# A nanobody against a 2Fe-2S ferredoxin

Target, a 2Fe-2S ferredoxin from Myxococcota: MAIVRFKGYGETEVPVGSSILQAAQKIDAPEGYACGGVCACSTCHVYVTKGAELLRGQEEDEEDILDKAFDVRHNSRLGCQSTIEKDGEIEVEITRESLEAFENEHPEHRGKYTKRPVPNAESR

Starting nanobody, numbered sequentially along the chain: EVQLVESGGGVVQPGGSLRLSCAASGFTLSKKTMYWYRQAAGIERELIASILKNGVPWYVDSVKGRFTISRDNSENTMYLQMNSLRAEDTGLYYCAKKIDSKYYFPPPPGAEFYWGQGTLVTVSS

A model of the two together, with the target as the first chain:
């Protein structure tokens, strides 16, 4: 079992073999998944802030999709491709791109998970 | 088939500058995440800079603001501009491309790369 913590949205425990996207869906954290998690879009884009070594390594198809993502950083991952391979603690930050995609797909959740004052240095 | 050739190393006084080059063959450099590592005596290779396919750079804190990674896609060449050099920057500098395998960032200690032969940078007063 691994603990996955979504900054500002809570945490959950999932078995090894689960993806970061599956962990988000378990607690209704607002990670987008417009392509259904098949590595065809960047809407499951997250930043991995802790425990990157516990995840499946990034493959070339994920890298190609991330090349098209908004505000890509070196710790950018596609949550659907980020399969947990080891027990431990993983922390992720849901990107603005992913949150916006989630809210567009799930308007009934708008406002429940979107925190106006996100503790993020980028807007300051 | 994949080959990486570093050049531009040398001896420089503290505060000086050097520009390292990494000429690539056997692949298109702009289509891959590329890395600069350095190795000081008695220390394992250290990742110091990286550039994503889309051109986004990353630097380790000890070189941030002093080193600049860049590339020239028409020459299939990557560069490392090193300014304000310090004695602790002395070492063998490598450019690297990951072998087609799974990695995360930063690459783990056991990650496999294609390496160049390295170029020596000596910063001495």
């Amino acid at each position: 079992m691994a603990i996955v913590r979504f900054k500002g949205y809570g945490e959950t425990e999932v078995p090894v073999g689960s993806s970061i996207l599956q962990a988000a869906q378990k607690i209704d954290a607002p990670e987008g998944y417009a392509c259904g998690g098949v590595c065809a879009c960047s809407t499951c884009h997250v930043y991995v802030t802790k425990g990157a070594e516990l995840l499946r390594g990034q493959e070339e198809d994920e890298e190609d999709i991330l090349d098209k993502a908004f505000d890509v950083r070196h710790n950018s991952r596609l949550g659907c491709q980020s399969t947990i391979e080891k027990d431990g603690e993983i922390e992720v930050e849901i990107t603005r791109e992913s949150l916006e995609a989630f809210e567009n797909e799930h308007p009934e959740h708008r406002g429940k998970y979107t925190k106006r004052p996100v503790p993020n240095a980028e807007s300051r | 088939e994949v080959q990486l050739v570093e050049s531009g190393g040398g001896v420089v006084q503290p505060g000086g500058s050097l520009r390292l080059s990494c000429a690539a063959s056997g692949f298109t450099l702009s289509k891959k995440t590329m890395y600069w590592y350095r190795q000081a005596a008695g220390i394992e290779r250290e990742l110091i800079a990286s550039i994503l396919k889309n051109g986004v750079p990353w630097y380790v804190d000890s070189v941030k603001g002093r080193f600049t990674i860049s590339r020239d896609n028409s020459e299939n060449t990557m560069y490392l501009q090193m300014n304000s050099l310090r004695a602790e920057d002395t070492g063998l500098y490598y450019c690297a491309k990951k072998i087609d395998s799974k990695y995360y960032f930063p690459p783990p200690p056991g990650a496999e790369f294609y390496w160049g032969q390295g170029t020596l940078v000596t910063v001495s007063s």

All structures and effects described here were predicted by a structural model, and none was verified by measurement.

## CDR1 and CDR3

The first mutant combined T33V and Y104T. Predicted binding was diminished, and the starting design remained the running best. Binder Thr33, in CDR1, had made no steady contact, while Tyr104, in CDR3, had only grazed target Leu55 and Gly57. The mutant could not be placed reliably on the target, which such marginal contacts did not explain.

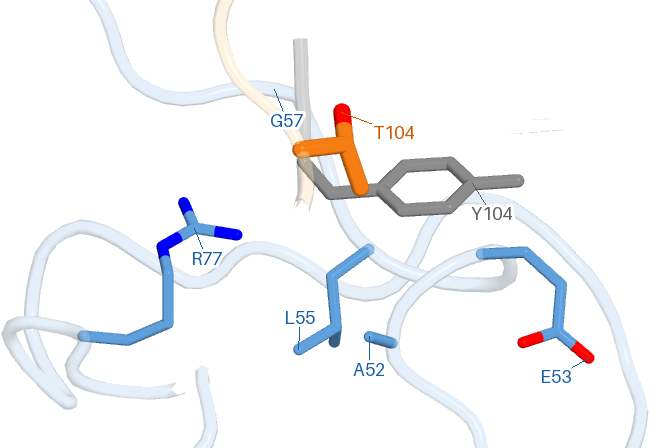
Y104T near target Ala52, Leu55 and Gly57, with the old side chain gray, the new one orange and target residues blue. The close-ups each come from a single predicted structure, whose polar contacts are dashed; some don't hold up in repeat predictions, and the text doesn't count them.

According to the structural model, T33H, K102V and Y103T together greatly decreased binding, leaving no dependable binding position, and they were dropped. Binder Lys102 had formed a salt bridge with target Glu59, which valine could not supply. Binder Tyr103 had shared a backbone hydrogen bond with target Gln58. That bond needs no particular side chain, but adjacent beta-branched residues may have reshaped the loop presenting it.

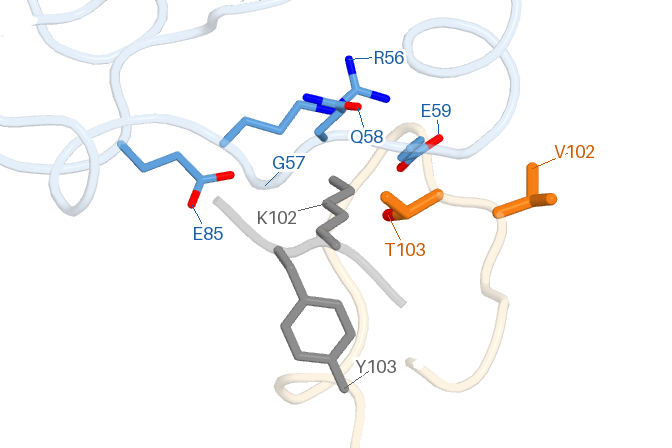
K102V and Y103T, laid onto the earlier design's pose, near target Gly57, Gln58 and Glu59.

## CDR2 and the acidic helix

The K53R/N54I mutant was predicted to bind more strongly, and it became the running best. In CDR2, Lys53 had rested against target Glu63 and Asp67 and formed a salt bridge with Asp64. Arg53 paired with each of these acids and hydrogen-bonded to the Glu63 backbone, as arginine's broad guanidinium group can reach several acceptors at once. Binder Ile54 settled against target Asp67 and Val72, which asparagine had only brushed. Either mutation could have supplied the gain.

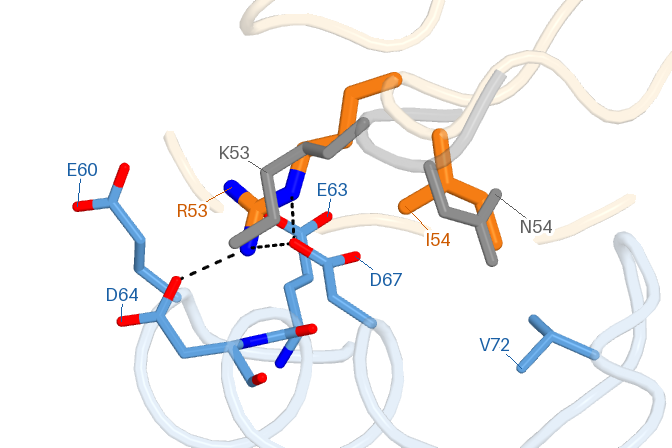
K53R and N54I beside target Glu63, Asp64, Asp67 and Val72.

Next came S50G, R53K, V56Y and Y103V. Computed binding fell sharply, no trustworthy complex emerged, and the set was discarded. Glycine removed the binder Ser50 side chain, a hydrogen-bond partner of target His74, and lysine gave up arginine's reach. Binder Val56 had only skimmed target Val72 and His74, whereas Tyr103 had bonded to the backbones of target Gln58 and His74. The damage could not be assigned to one change.

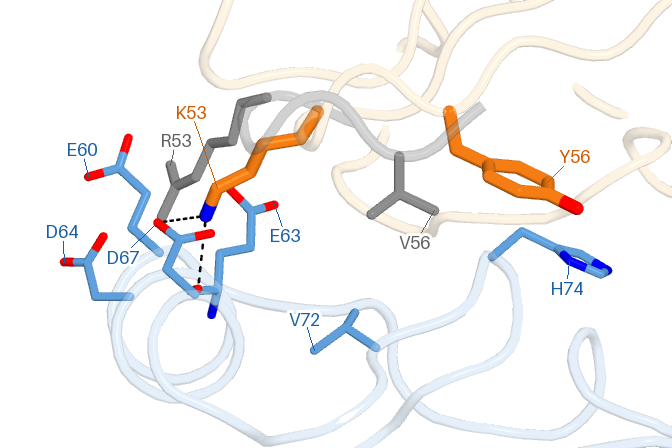
R53K and V56Y near target Glu63, Asp64, Asp67, Val72 and His74.

In the model, I54Y, V56L, Y103H and Y104M greatly decreased binding and left the nanobody's placement uncertain, so none was kept. They replaced binder Ile54 at target Asp67 and Val72, the peripheral Val56, and the tyrosines lying against target Gln58 and Gly57. Bulkier CDR2 residues or altered CDR3 packing may have spoiled the fit.

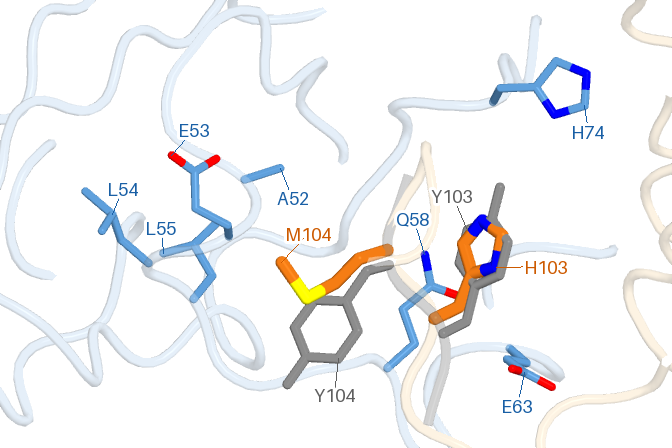
Y103H and Y104M near target Leu55, Gln58, Glu63 and His74.

The I54T/Y103R mutant was expected to bind less strongly and was set aside. Binder Arg103 kept tyrosine's contacts, adding a hydrogen bond to target Gln58 and a salt bridge to Glu63. The smaller, more polar Thr54 stayed against target Asp67 but lost Val72. That hydrophobic contact may have mattered more than the new polar bonds, whose formation costs interactions with water.

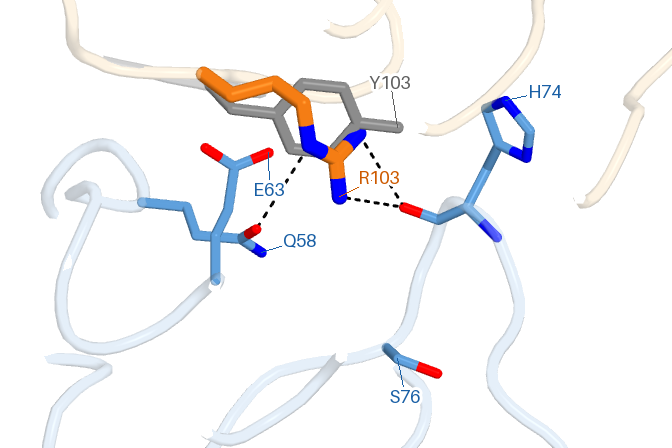
Y103R beside target Gln58, Glu63 and His74.

## The loops around target Gln58 and His74

W58T and S101R were examined together. Expected binding was much diminished, with no reliable docking, and the running best stood. Binder Trp58 had lain against target His74, offering a broad ring that threonine could not match. Binder Ser101 had made only glancing contact with target Gln58 and Glu59. Loss of the ring was a plausible cause, though not an isolated one.

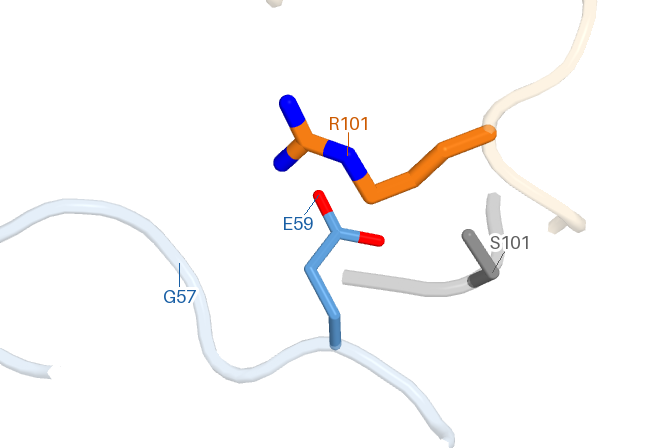
S101R, laid onto the earlier design's pose, near target Gly57 and Glu59.

According to the model, I54N, S101G, K102Y and F113Y decreased binding severely, and they were not retained. Binder Tyr102 added contact with target Gly57 and a hydrogen bond to Glu59, while Gly101 and Tyr113 made no lasting contact. However, Asn54 lost target Asp67 and scarcely reached Val72. Binder Ser50 and Tyr103 also lost their hydrogen bonds to target His74, suggesting a disturbance beyond the mutated sites.

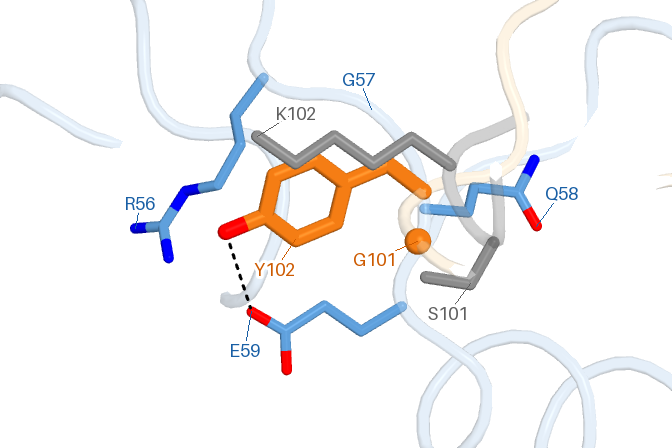
K102Y and S101G near target Gly57, Gln58 and Glu59.

The S50K/Y103F/F105L mutant was predicted to bind far less strongly; it had no well-defined position and was dropped. Binder Ser50, Tyr103 and Phe105 had all contacted target His74. A long, charged lysine may have crowded serine's place, while the other mutations removed a hydroxyl and an aromatic ring.

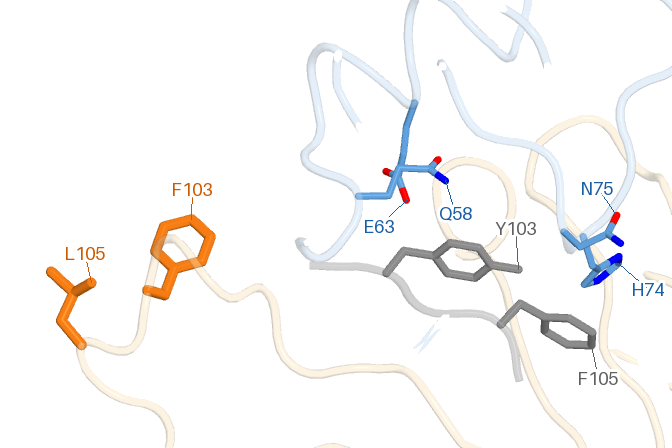
Y103F and F105L, laid onto the earlier design's pose, near target Gln58, His74 and Asn75.

Another mutant carried S50Y, L52Q and F105S. Predicted binding dropped steeply, the complex was uncertain, and the running best was unchanged. Binder Ser50, Leu52 and Phe105 had all pressed against target His74. Enlarging the first and making the others polar plausibly dismantled the histidine's snug, largely nonpolar surroundings.

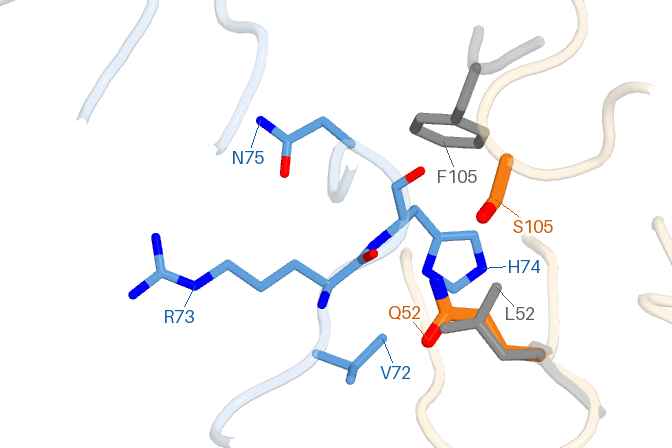
L52Q and F105S, laid onto the earlier design's pose, near target Val72, His74 and Asn75.

## Along CDR3

According to the structural model, K102R, Y103R and Y104I increased binding, giving a new running best. Binder Lys102 had by then merely leaned on target Glu59. Arg102 also reached Gly57 and formed salt bridges with Glu59 and Glu85, despite the like charge of target Arg56 nearby. Binder Arg103 preserved the bonds to the target backbone and added another to Gln58, while Ile104 extended its position's packing from target Gly57 to Ala52. Y103R had earlier appeared in a losing mutant, so its own contribution remained unresolved.

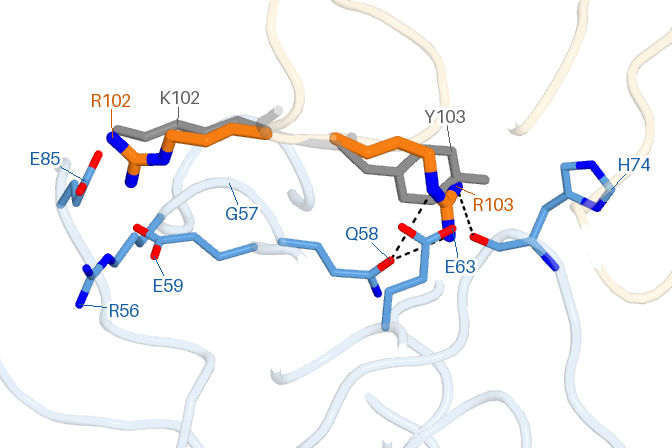
Y103R and K102R beside target Arg56, Gln58, Glu59, His74 and Glu85.

The T33P/I104R mutant was expected to bind much more weakly, could not be docked with confidence, and was discarded. Arginine put a long, charged chain where binder Ile104 had fitted against target Ala52 and Gly57. Binder Thr33 had hardly reached target Glu63, but proline may have distorted the CDR1 backbone.

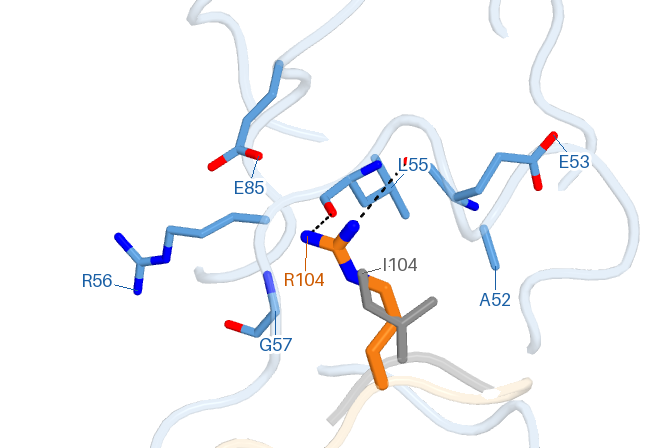
I104R near target Ala52, Arg56 and Gly57.

K98L, I99V, S101K and A111T were then examined. Modelled binding was enhanced, and this mutant became the running best. Binder Lys101 only grazed target Gln58, as serine had. The other sites had no steady contact before or after, since Lys98 had already lost its initial salt bridge with target Glu63. Binder Phe105 gained contact with target Asn75, perhaps through a shift in CDR3, but the mutated residues' own contacts did not explain the gain.

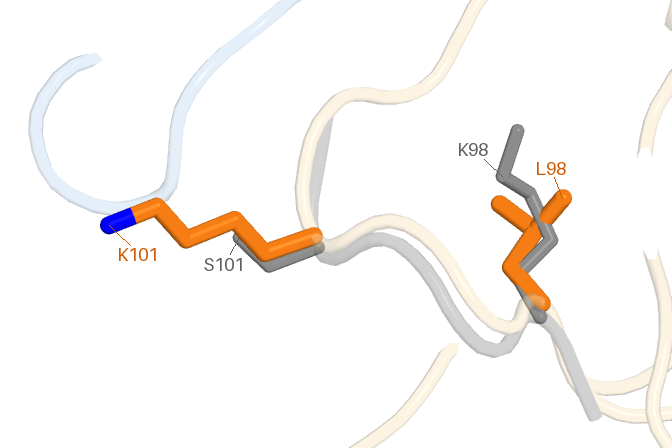
S101K and K98L, with no target residue close enough to be drawn.

## Where CDR2 and CDR3 meet

In the model, I51L, R102N and F105L greatly decreased binding, and they were not carried forward. Binder Leu51 lost isoleucine's faint contact with target His74, Asn102 traded target Gly57 and Glu59 for Glu63, and Leu105 kept His74 but lost Asn75. Although binder Trp58 gained a hydrogen bond to His74, Ser50 and Arg103 lost theirs, suggesting that the interface had shifted.

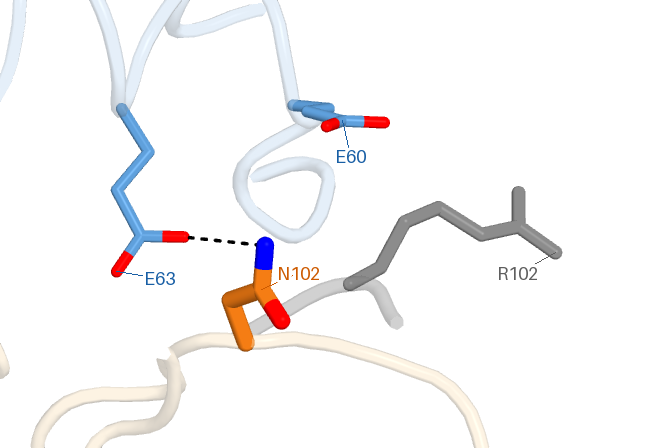
R102N, with the old binder laid onto the new pose, near target Glu60 and Glu63.

The I51T/F105Q mutant was computed to bind far less strongly, leaving the running best in place. Binder Thr51 made no steady contact, and Gln105 touched target His74 but not Asn75. Binder Ser50 again lost its hold on His74, and new contacts from Val56 to target Val72 and Arg73 apparently did not compensate.

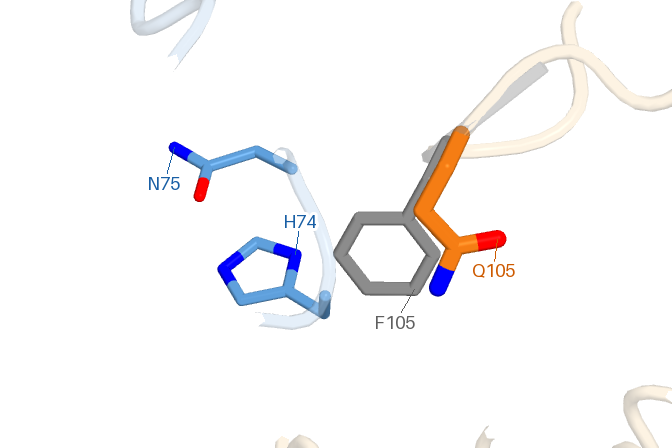
F105Q beside target His74 and Asn75.

## The whole interface

The best design carried K53R, N54I, K98L, I99V, S101K, K102R, Y103R, Y104I and A111T, and was predicted to bind far better than the start.

Final nanobody: EVQLVESGGGVVQPGGSLRLSCAASGFTLSKKTMYWYRQAAGIERELIASILRIGVPWYVDSVKGRFTISRDNSENTMYLQMNSLRAEDTGLYYCAKLVDKRRIFPPPPGTEFYWGQGTLVTVSS

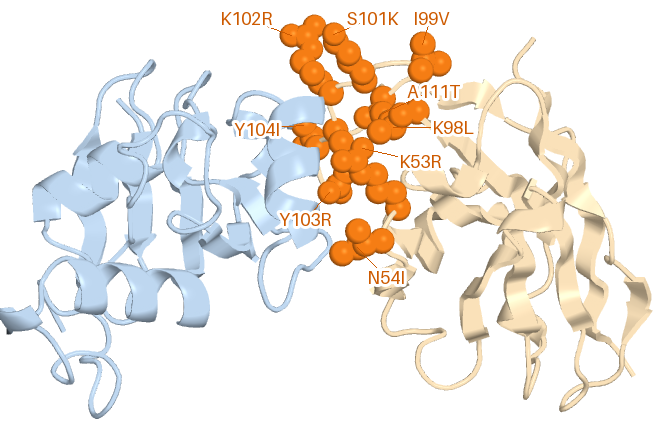
The final complex, with the target pale blue, the binder pale orange and side chains that differ from the start as orange spheres.

The predictions favored surrounding target His74 with a small hydrogen-bonding residue, binder Ser50, and the hydrophobic Leu52, Trp58 and Phe105. They favored Arg53 facing target Glu60, Glu63, Asp64 and Asp67, with nonpolar Ile54 reaching target Val72. In CDR3, the preferred combination placed Arg102 against target Gly57 and Glu59, hydrogen-bonding Arg103 at Gln58 and His74, and nonpolar Ile104 against Ala52 and Gly57.

Because mutations always came in groups, these preferences for single positions were inferences. The predictions argued against replacing binder Ser50, removing the rings at 58 or 105, making 54 polar, or combining a charge at 104 with proline at 33. New contacts elsewhere never rescued a mutant that had lost the Ser50 bond to target His74.